The target was a DUF4325 domain-containing protein from Bacteria candidate phyla: MIIQMSKFGNVLTSRPAGGEAYKALRPRLSELKSGDNIKLDFSGVDVLTPSWADEFLAPLLKDYPKQVVWLNTDNASVQETLKILGYDR

The starting design was an 89-residue minibinder: MDLLEKKVRKFIRILKSSSNDREKVKALYEKFGKQLLKDDLIKEFKLKESGNTVVFSLTDKDGDSYFIHFVLKDKNNPKPSAYFDKQKK

Computed backbone of the complex, before any changes:
């Protein structure tokens, strides 16, 4: 399952927006096939702040431990945010 | 709002009113970071860039992180913009 993060916007800021994005994603996650991973694709994202990412990724990683794969994370804002939050690449 | 955060927010206003030029933004970051080190307000700063995004990160004396995510003007970003995020250690 591939999630295009840019569908939430090219500028991903604020905690409330991150929380709402995860809530909007949850129905699609219920369709995840057995043995499949959740591939987060950050292409087209210009800004990812730690506040937005924390509200989106914390519940995702809690609900789907070891099932998240990171794609296209070469953007400086994305890299620094994932680094400060301590998330795997 | 503490002294460092006030200086960071003032600096963000300077960035927004400045050039849409990557090298000038990087020079402004370096000058600001060096001054904060000289004034003993931070332990370190880092600059990272990719695409249209230039990220300034600094660590204050308490270990807290401050991030400025600057986006240069392009087809998806009609104005240069800056986003501030503070993360407690």
């Amino acid at each position: 399952m591939i999630i295009q993060m840019s569908k939430f916007g090219n500028v991903l800021t604020s905690r409330p927006a991150g929380g709402e994005a995860y809530k909007a994603l949850r129905p699609r996650l219920s369709e995840l096939k057995s043995g499949d991973n959740i591939k987060l694709d950050f292409s087209g994202v210009d800004v990812l702040t730690p506040s937005w990412a924390d509200e989106f990724l914390a519940p995702l990683l809690k609900d789907y431990p070891k099932q998240v794969v990171w794609l296209n994370t070469d953007n400086a804002s994305v890299q620094e945010t994932l680094k400060i939050l301590g998330y795997d690449r | 709002m503490d002294l460092l955060e006030k200086k960071v927010r003032k600096f963000i206003r300077i960035l927004k009113s400045s050039s849409n030029d990557r090298e000038k933004v990087k020079a402004l970051y370096e000058k600001f970071g060096k001054q904060l080190l000289k004034d003993d307000l931070i332990k370190e700063f880092k600059l990272k860039e990719s695409g249209n995004t230039v990220v300034f990160s600094l660590t204050d004396k308490d270990g807290d992180s401050y991030f400025i995510h600057f986006v240069l003007k392009d087809k998806n970003n009609p104005k240069p913009s800056a986003y501030f995020d503070k993360q407690k250690k």

The binder laid four strands across the target's loop residues Val11, Thr13 and Asp46 to Thr49, and its helical residues Pro50, Ser51 and Ala76 to Ile84. Every structure and outcome here was computed, not measured. Each mutant changed binder residues in the best design so far, the parent.

We begin with Tyr83→Phe and Asp85→Gly. Tyr83 lay against target Val11, Thr13 and Val47, and Asp85 hydrogen-bonded to target Thr49 and Ser51. If tested, this mutant should fall behind the parent. Phenylalanine kept the ring's contacts, but glycine held nothing, so the lost hydrogen bonds were the likelier cause.

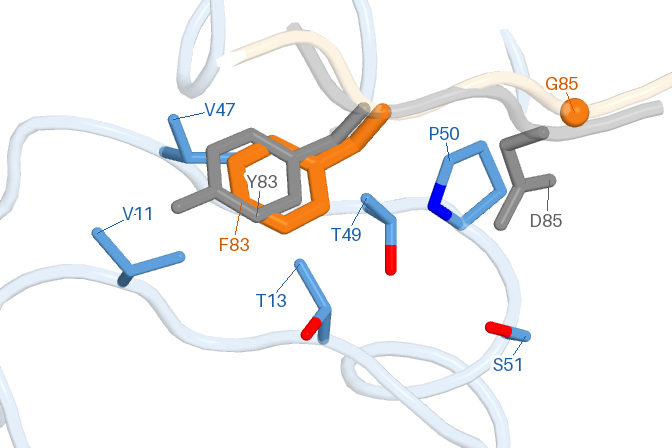
Tyr83→Phe and Asp85→Gly near target Val11, Val47, Thr49 and Ser51, with old side chains gray, new ones orange and target residues blue. Throughout, dashed lines are the polar contacts of just the one model drawn; the discussion ignores those that don't recur across predictions.

Next came Lys46→Phe, Val55→Ala and Asp85→Pro. Lys46 had no steady partner, Val55 rested on target Ala76, Ser77 and Glu80, and Asp85 held target Thr49 and Ser51. The predicted interaction was greatly weakened. No reliable binding arrangement emerged, so any explanation is tentative, but proline can disrupt a strand and cannot replace aspartate's hydrogen bonds.

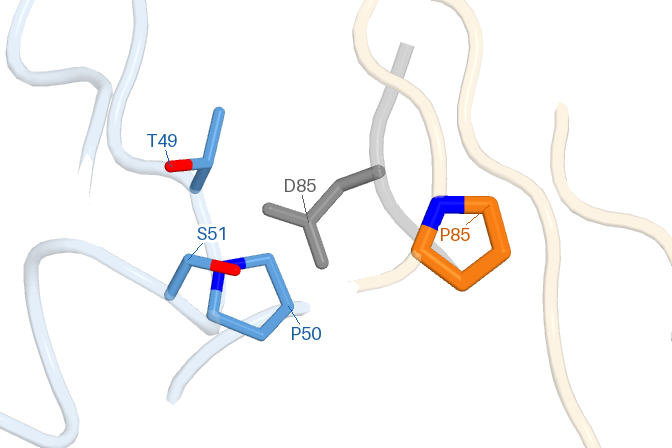
Asp85→Pro, overlaid on the parent's pose, near target Thr49, Pro50 and Ser51.

Ser50→Thr came with Tyr83→Arg. Ser50 hydrogen-bonded to the backbone of target Asp74 and Ala76, while Tyr83 covered the target's Val11 patch. Our model estimated that binding hardly changed. Threonine kept the bond to target Ala76, and arginine touched only target Thr13, suggesting that the ring was not indispensable.

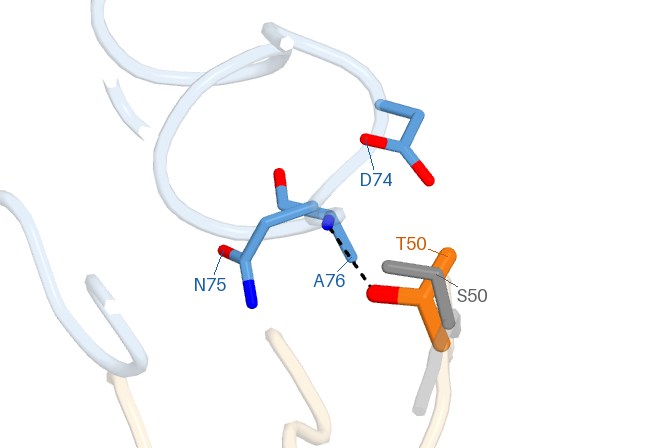
Ser50→Thr beside target Asp74, Asn75 and Ala76.

Lys46→Arg and Ser65→His changed an unengaged lysine and a serine that grazed target Ile84. The model predicted improved binding. Arginine took over the salt bridge to target Glu80 from binder Lys48, and histidine settled against target Ile84. Longer reach probably helped at either or both positions. This mutant became the parent.

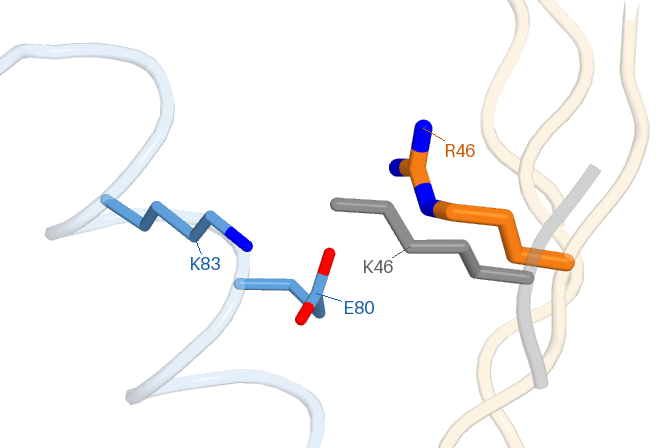
Lys46→Arg beside target Glu80 and Lys83.

Asn76→Asp was paired with Tyr83→Phe. Asn76 brushed target Asn10, and Tyr83 still covered the Val11 patch. In a test, this mutant should trail far behind the parent. Phenylalanine preserved the packing, but aspartate found no partner, and binder Asn77 lost its bond to target Asp46. Added negative charge near that acid may have been unwelcome.

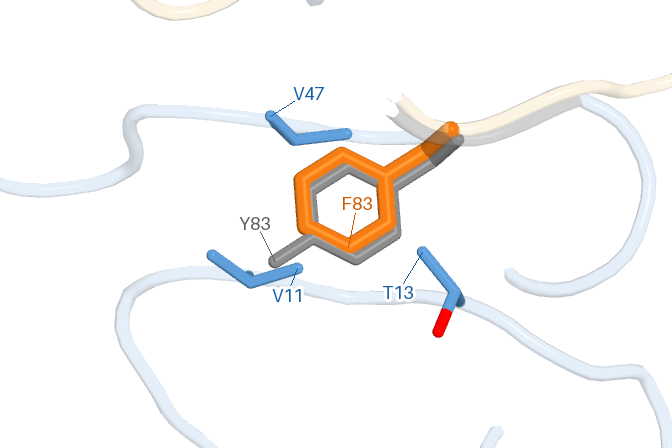
Tyr83→Phe beside target Val11, Thr13 and Val47.

Then came Lys48→Ser, Val55→Ile and Asn77→Asp. Lys48 hydrogen-bonded to target Gln79, Val55 sat on the same helix, and Asn77 bonded to target Asp46. The modelled interaction was much weaker. Serine bonded to target Glu80 instead, isoleucine kept valine's contacts, and aspartate disengaged. Repulsion from target Asp46 was plausible, though no change was isolated.

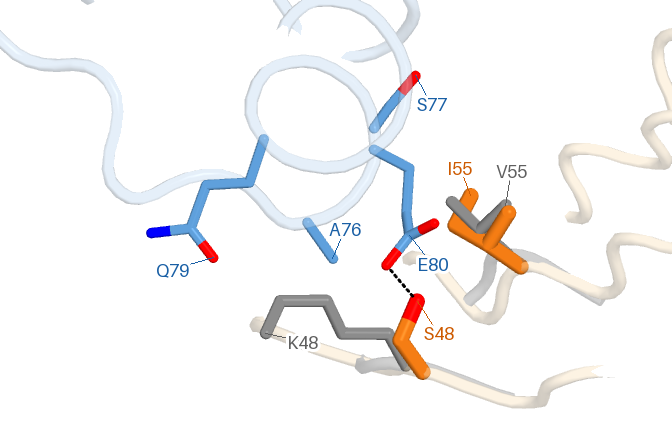
Val55→Ile and Lys48→Ser beside target Ala76, Ser77, Gln79 and Glu80.

Ser57→Val, Asp62→Lys and Phe67→Met followed. Ser57 skimmed target Glu80, Asp62 had no steady contact, and Phe67 leaned on target Pro50 and Ile84. Our model estimated that the set boosted binding. Valine packed against target Glu80, and methionine added target Glu80 and Thr81 to the ring's former partners, while lysine stayed free. A flexible hydrophobic chain may have fitted between the helices better. All three were carried forward.

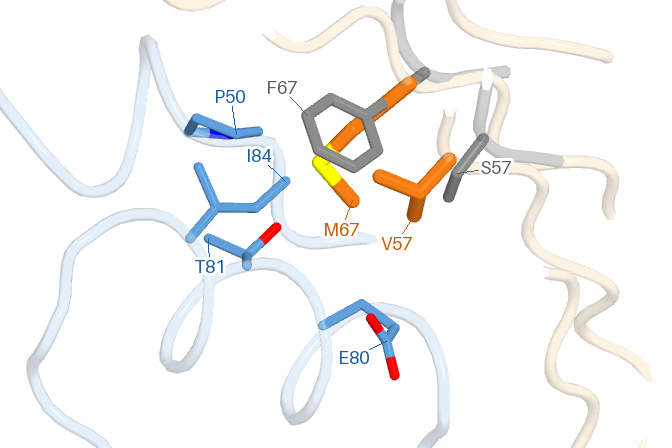
Phe67→Met and Ser57→Val among target Pro50, Glu80, Thr81 and Ile84.

Lys48→Thr, Val55→Tyr and Val57→Gln altered three residues resting against target Glu80. The prediction was severely impaired binding. Threonine bonded to target Glu80 instead of Gln79, tyrosine lost target Ser77, and glutamine merely grazed target Ile84. The larger side chains probably fitted poorly where the valines had nestled.

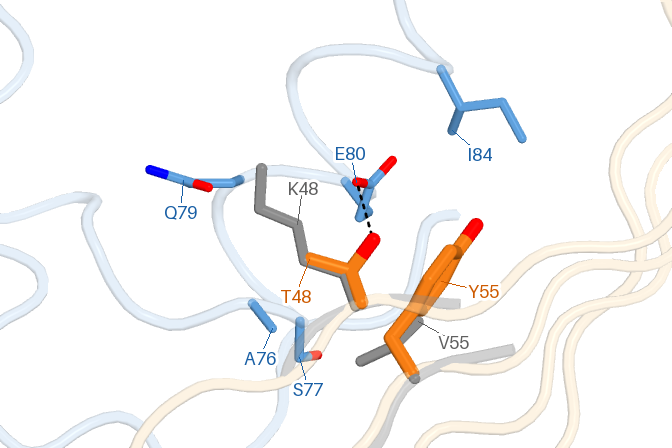
Lys48→Thr and Val55→Tyr near target Ala76, Ser77, Gln79 and Glu80.

Thr53→Leu came with Lys73→Pro. Thr53 hydrogen-bonded to target Asn75 and the backbone of target Asp46, while Lys73 had no steady partner. If tested, this mutant should come out level with the parent. Proline made no contact, and leucine lay on target Ala76 and Ser77, perhaps repaying the lost hydrogen bonds with packing.

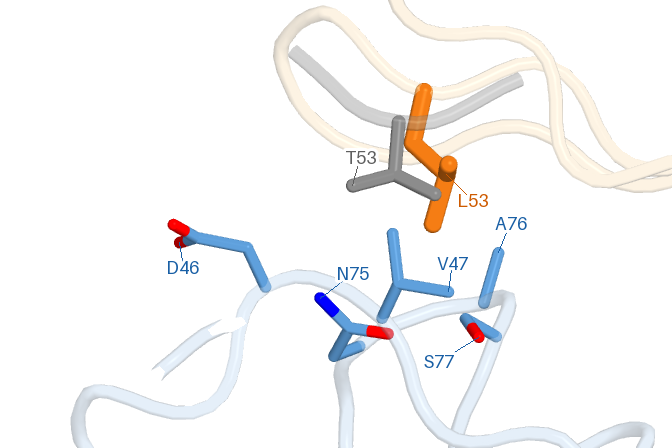
Thr53→Leu near target Asp46, Asn75, Ala76 and Ser77.

Lys48→Glu and Tyr83→Trp replaced the lysine bonded to target Gln79 and the ring on the Val11 patch. The computed interaction was sharply weakened. Glutamate sat close to target Glu80, and tryptophan lost target Thr13. Repulsion between the acids was a likely contributor.

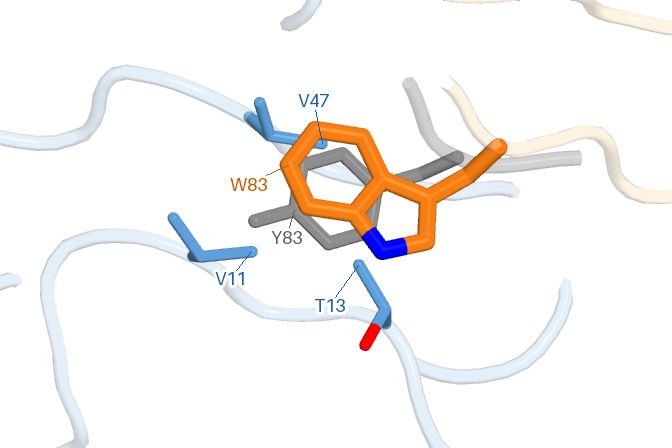
Tyr83→Trp beside target Val11, Thr13 and Val47.

Next were Arg46→Lys and Asn77→Leu. Arg46 paired with target Glu80 and leaned on target Lys83, while Asn77 bonded to target Asn10 and Asp46. Our model estimated diminished binding. Lysine kept the salt bridge but not the packing, leucine touched nothing steadily, and binder Lys48 released target Gln79. Either change could have been responsible.

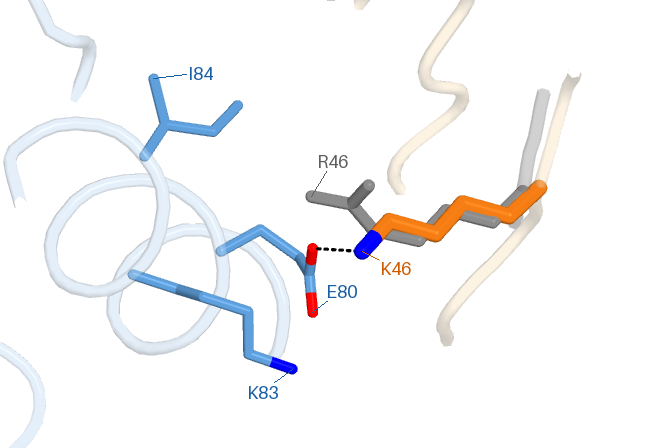
Arg46→Lys near target Glu80, Lys83 and Ile84.

Lys48→Asn and Tyr83→Phe revisited the residues facing target Gln79 and Val11. The model returned essentially unaltered binding. Asparagine hydrogen-bonded to both target Gln79 and Glu80, and phenylalanine kept tyrosine's contacts. Both changes may have been neutral, or a gain may have offset a loss.

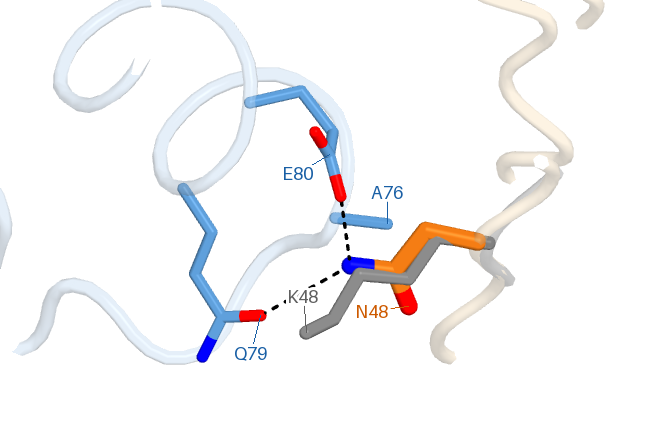
Lys48→Asn beside target Ala76, Gln79 and Glu80.

The same residues, with the same partners, then underwent Lys48→Val and Tyr83→Val. In a test, this mutant should rank below the parent. Val48 kept its packing but could not bond to target Gln79, and Val83 no longer reached target Val11. The shorter side chains probably gave up too much together.

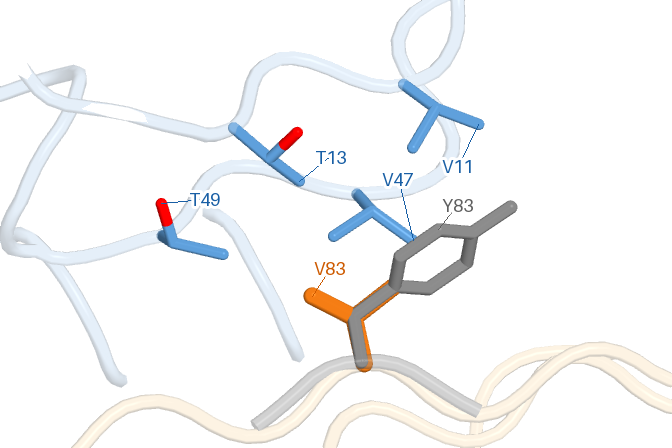
Tyr83→Val near target Val11, Thr13, Val47 and Thr49.

Val25→Tyr, Glu49→Gln and Val54→Ser lay mostly away from the target, with only Glu49 brushing target Ala76. The predicted interaction was weakened. The new residues engaged no further, so their contacts did not explain this. Elsewhere, binder Thr53 lost target Asn75 and Val57 lost target Glu80, possibly through a shift in the binder's fold.

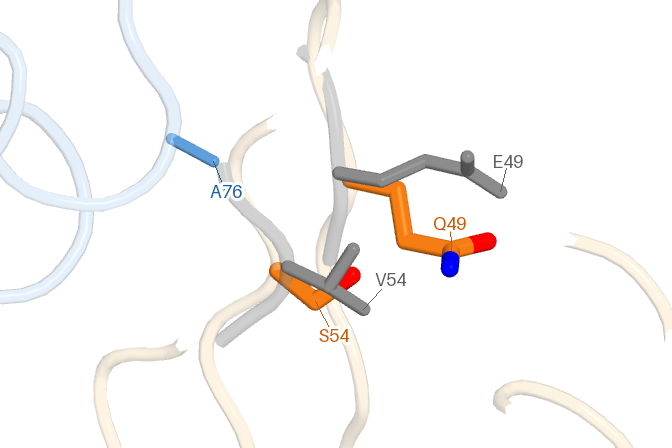
Glu49→Gln and Val54→Ser near target Ala76.

Lys48→Asn was also combined with Asp64→Asn. Lys48 bonded to target Gln79, and Asp64 had no steady contact. Our model estimated stronger binding. Asn48 again bonded to target Gln79 and Glu80, while Asn64 stayed free. The amide seemed to suit this polar pair, but since it had brought no gain alongside Phe83, removing the charge at 64 may also have mattered. This became the parent.

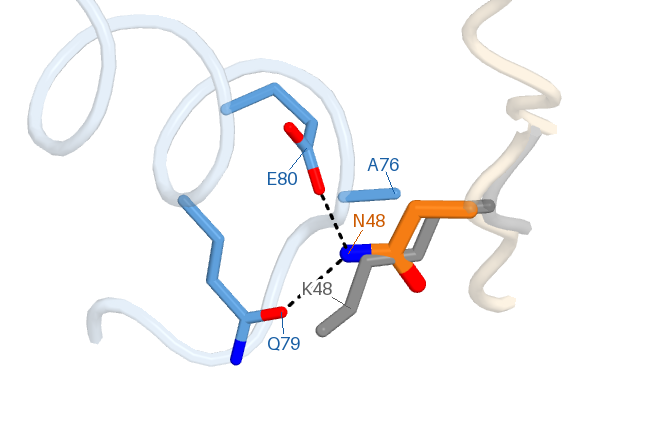
Lys48→Asn near target Ala76, Gln79 and Glu80.

Val25→Tyr, Thr53→Leu and Tyr83→Phe came together. Val25 lay off the interface, Thr53 bonded to target Asp46's backbone, and Tyr83 covered the Val11 patch. The model predicted greatly impaired binding. Leucine touched only target Ser77, phenylalanine lost target Thr13, and binder Asp85 and Gln87 lost bonds to target Thr49 and Ser51, respectively. The other changes had each been tolerated elsewhere, so suspicion fell on Tyr25, which still made no contact but might have distorted the fold.

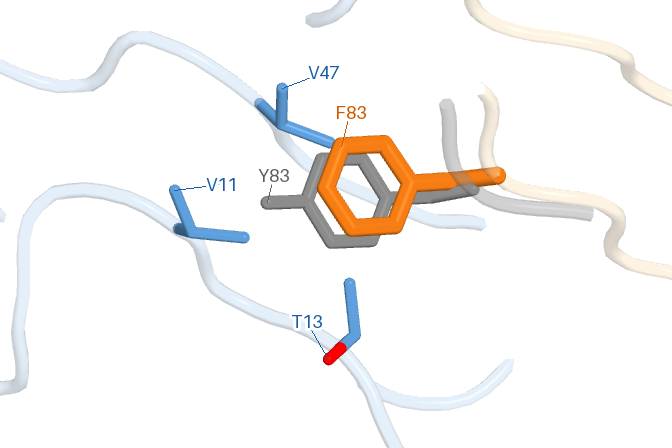
Tyr83→Phe near target Val11, Thr13 and Val47.

Thr53→Leu was paired with Val71→Ile. Thr53 held target Asp46's backbone, and Val71 grazed target Val47. If tested, this mutant should roughly match the parent. Leucine rested on target Ala76 and Ser77, and isoleucine on target Val47, while binder Gln87 lost its bond to target Ser51. Again, packing seemed to balance lost hydrogen bonds.

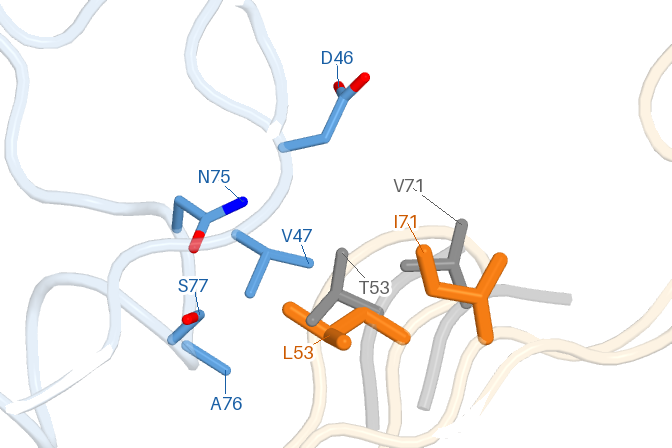
Thr53→Leu and Val71→Ile near target Asp46, Val47, Ala76 and Ser77.

The best design overall carried Lys46→Arg, Lys48→Asn, Ser57→Val, Asp62→Lys, Asp64→Asn, Ser65→His and Phe67→Met. It was predicted to bind far better than the start, with a confidently modelled interface. Its sequence was: MDLLEKKVRKFIRILKSSSNDREKVKALYEKFGKQLLKDDLIKEFRLNESGNTVVFVLTDKKGNHYMIHFVLKDKNNPKPSAYFDKQKK

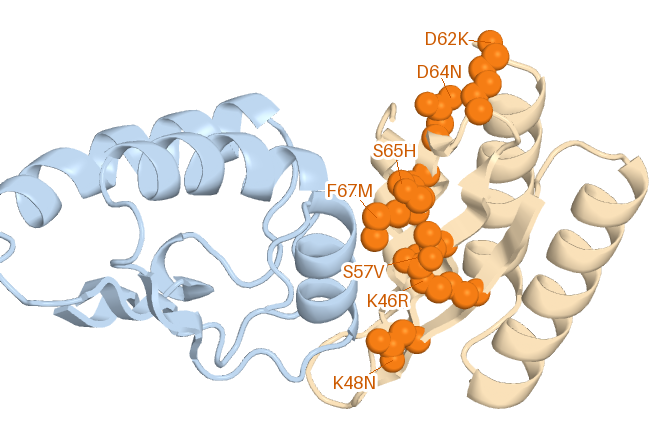
The final complex, with the target pale blue, the binder pale orange and side chains that differ from the start as orange spheres.

So what did this target want? Remembering that changes always came in groups, the predictions favored surrounding target Glu80 with a salt-bridging arginine at binder position 46, a hydrogen-bonding amide at 48 and compact valines at 55 and 57. They favored flexible methionine at 67, against target Pro50 and Ile84, with histidine at 65 also covering Ile84.

The best design also retained Asp85 for polar bonds to target Thr49 and Ser51, supported by Gln87, along with His69 against target Val47, Thr49 and Ser77. Small hydroxyl side chains at 50 and 53 reached the target's backbone, though leucine could serve at 53. Tyrosine at 83 covered the Val11 patch, and no replacement showed an advantage.

The predictions argued against acids at binder positions 48, 76 and 77, near the target's own acids, and against glycine or proline at 85. They also disfavored mutants that resized Val55 or put tyrosine at 25, away from the interface.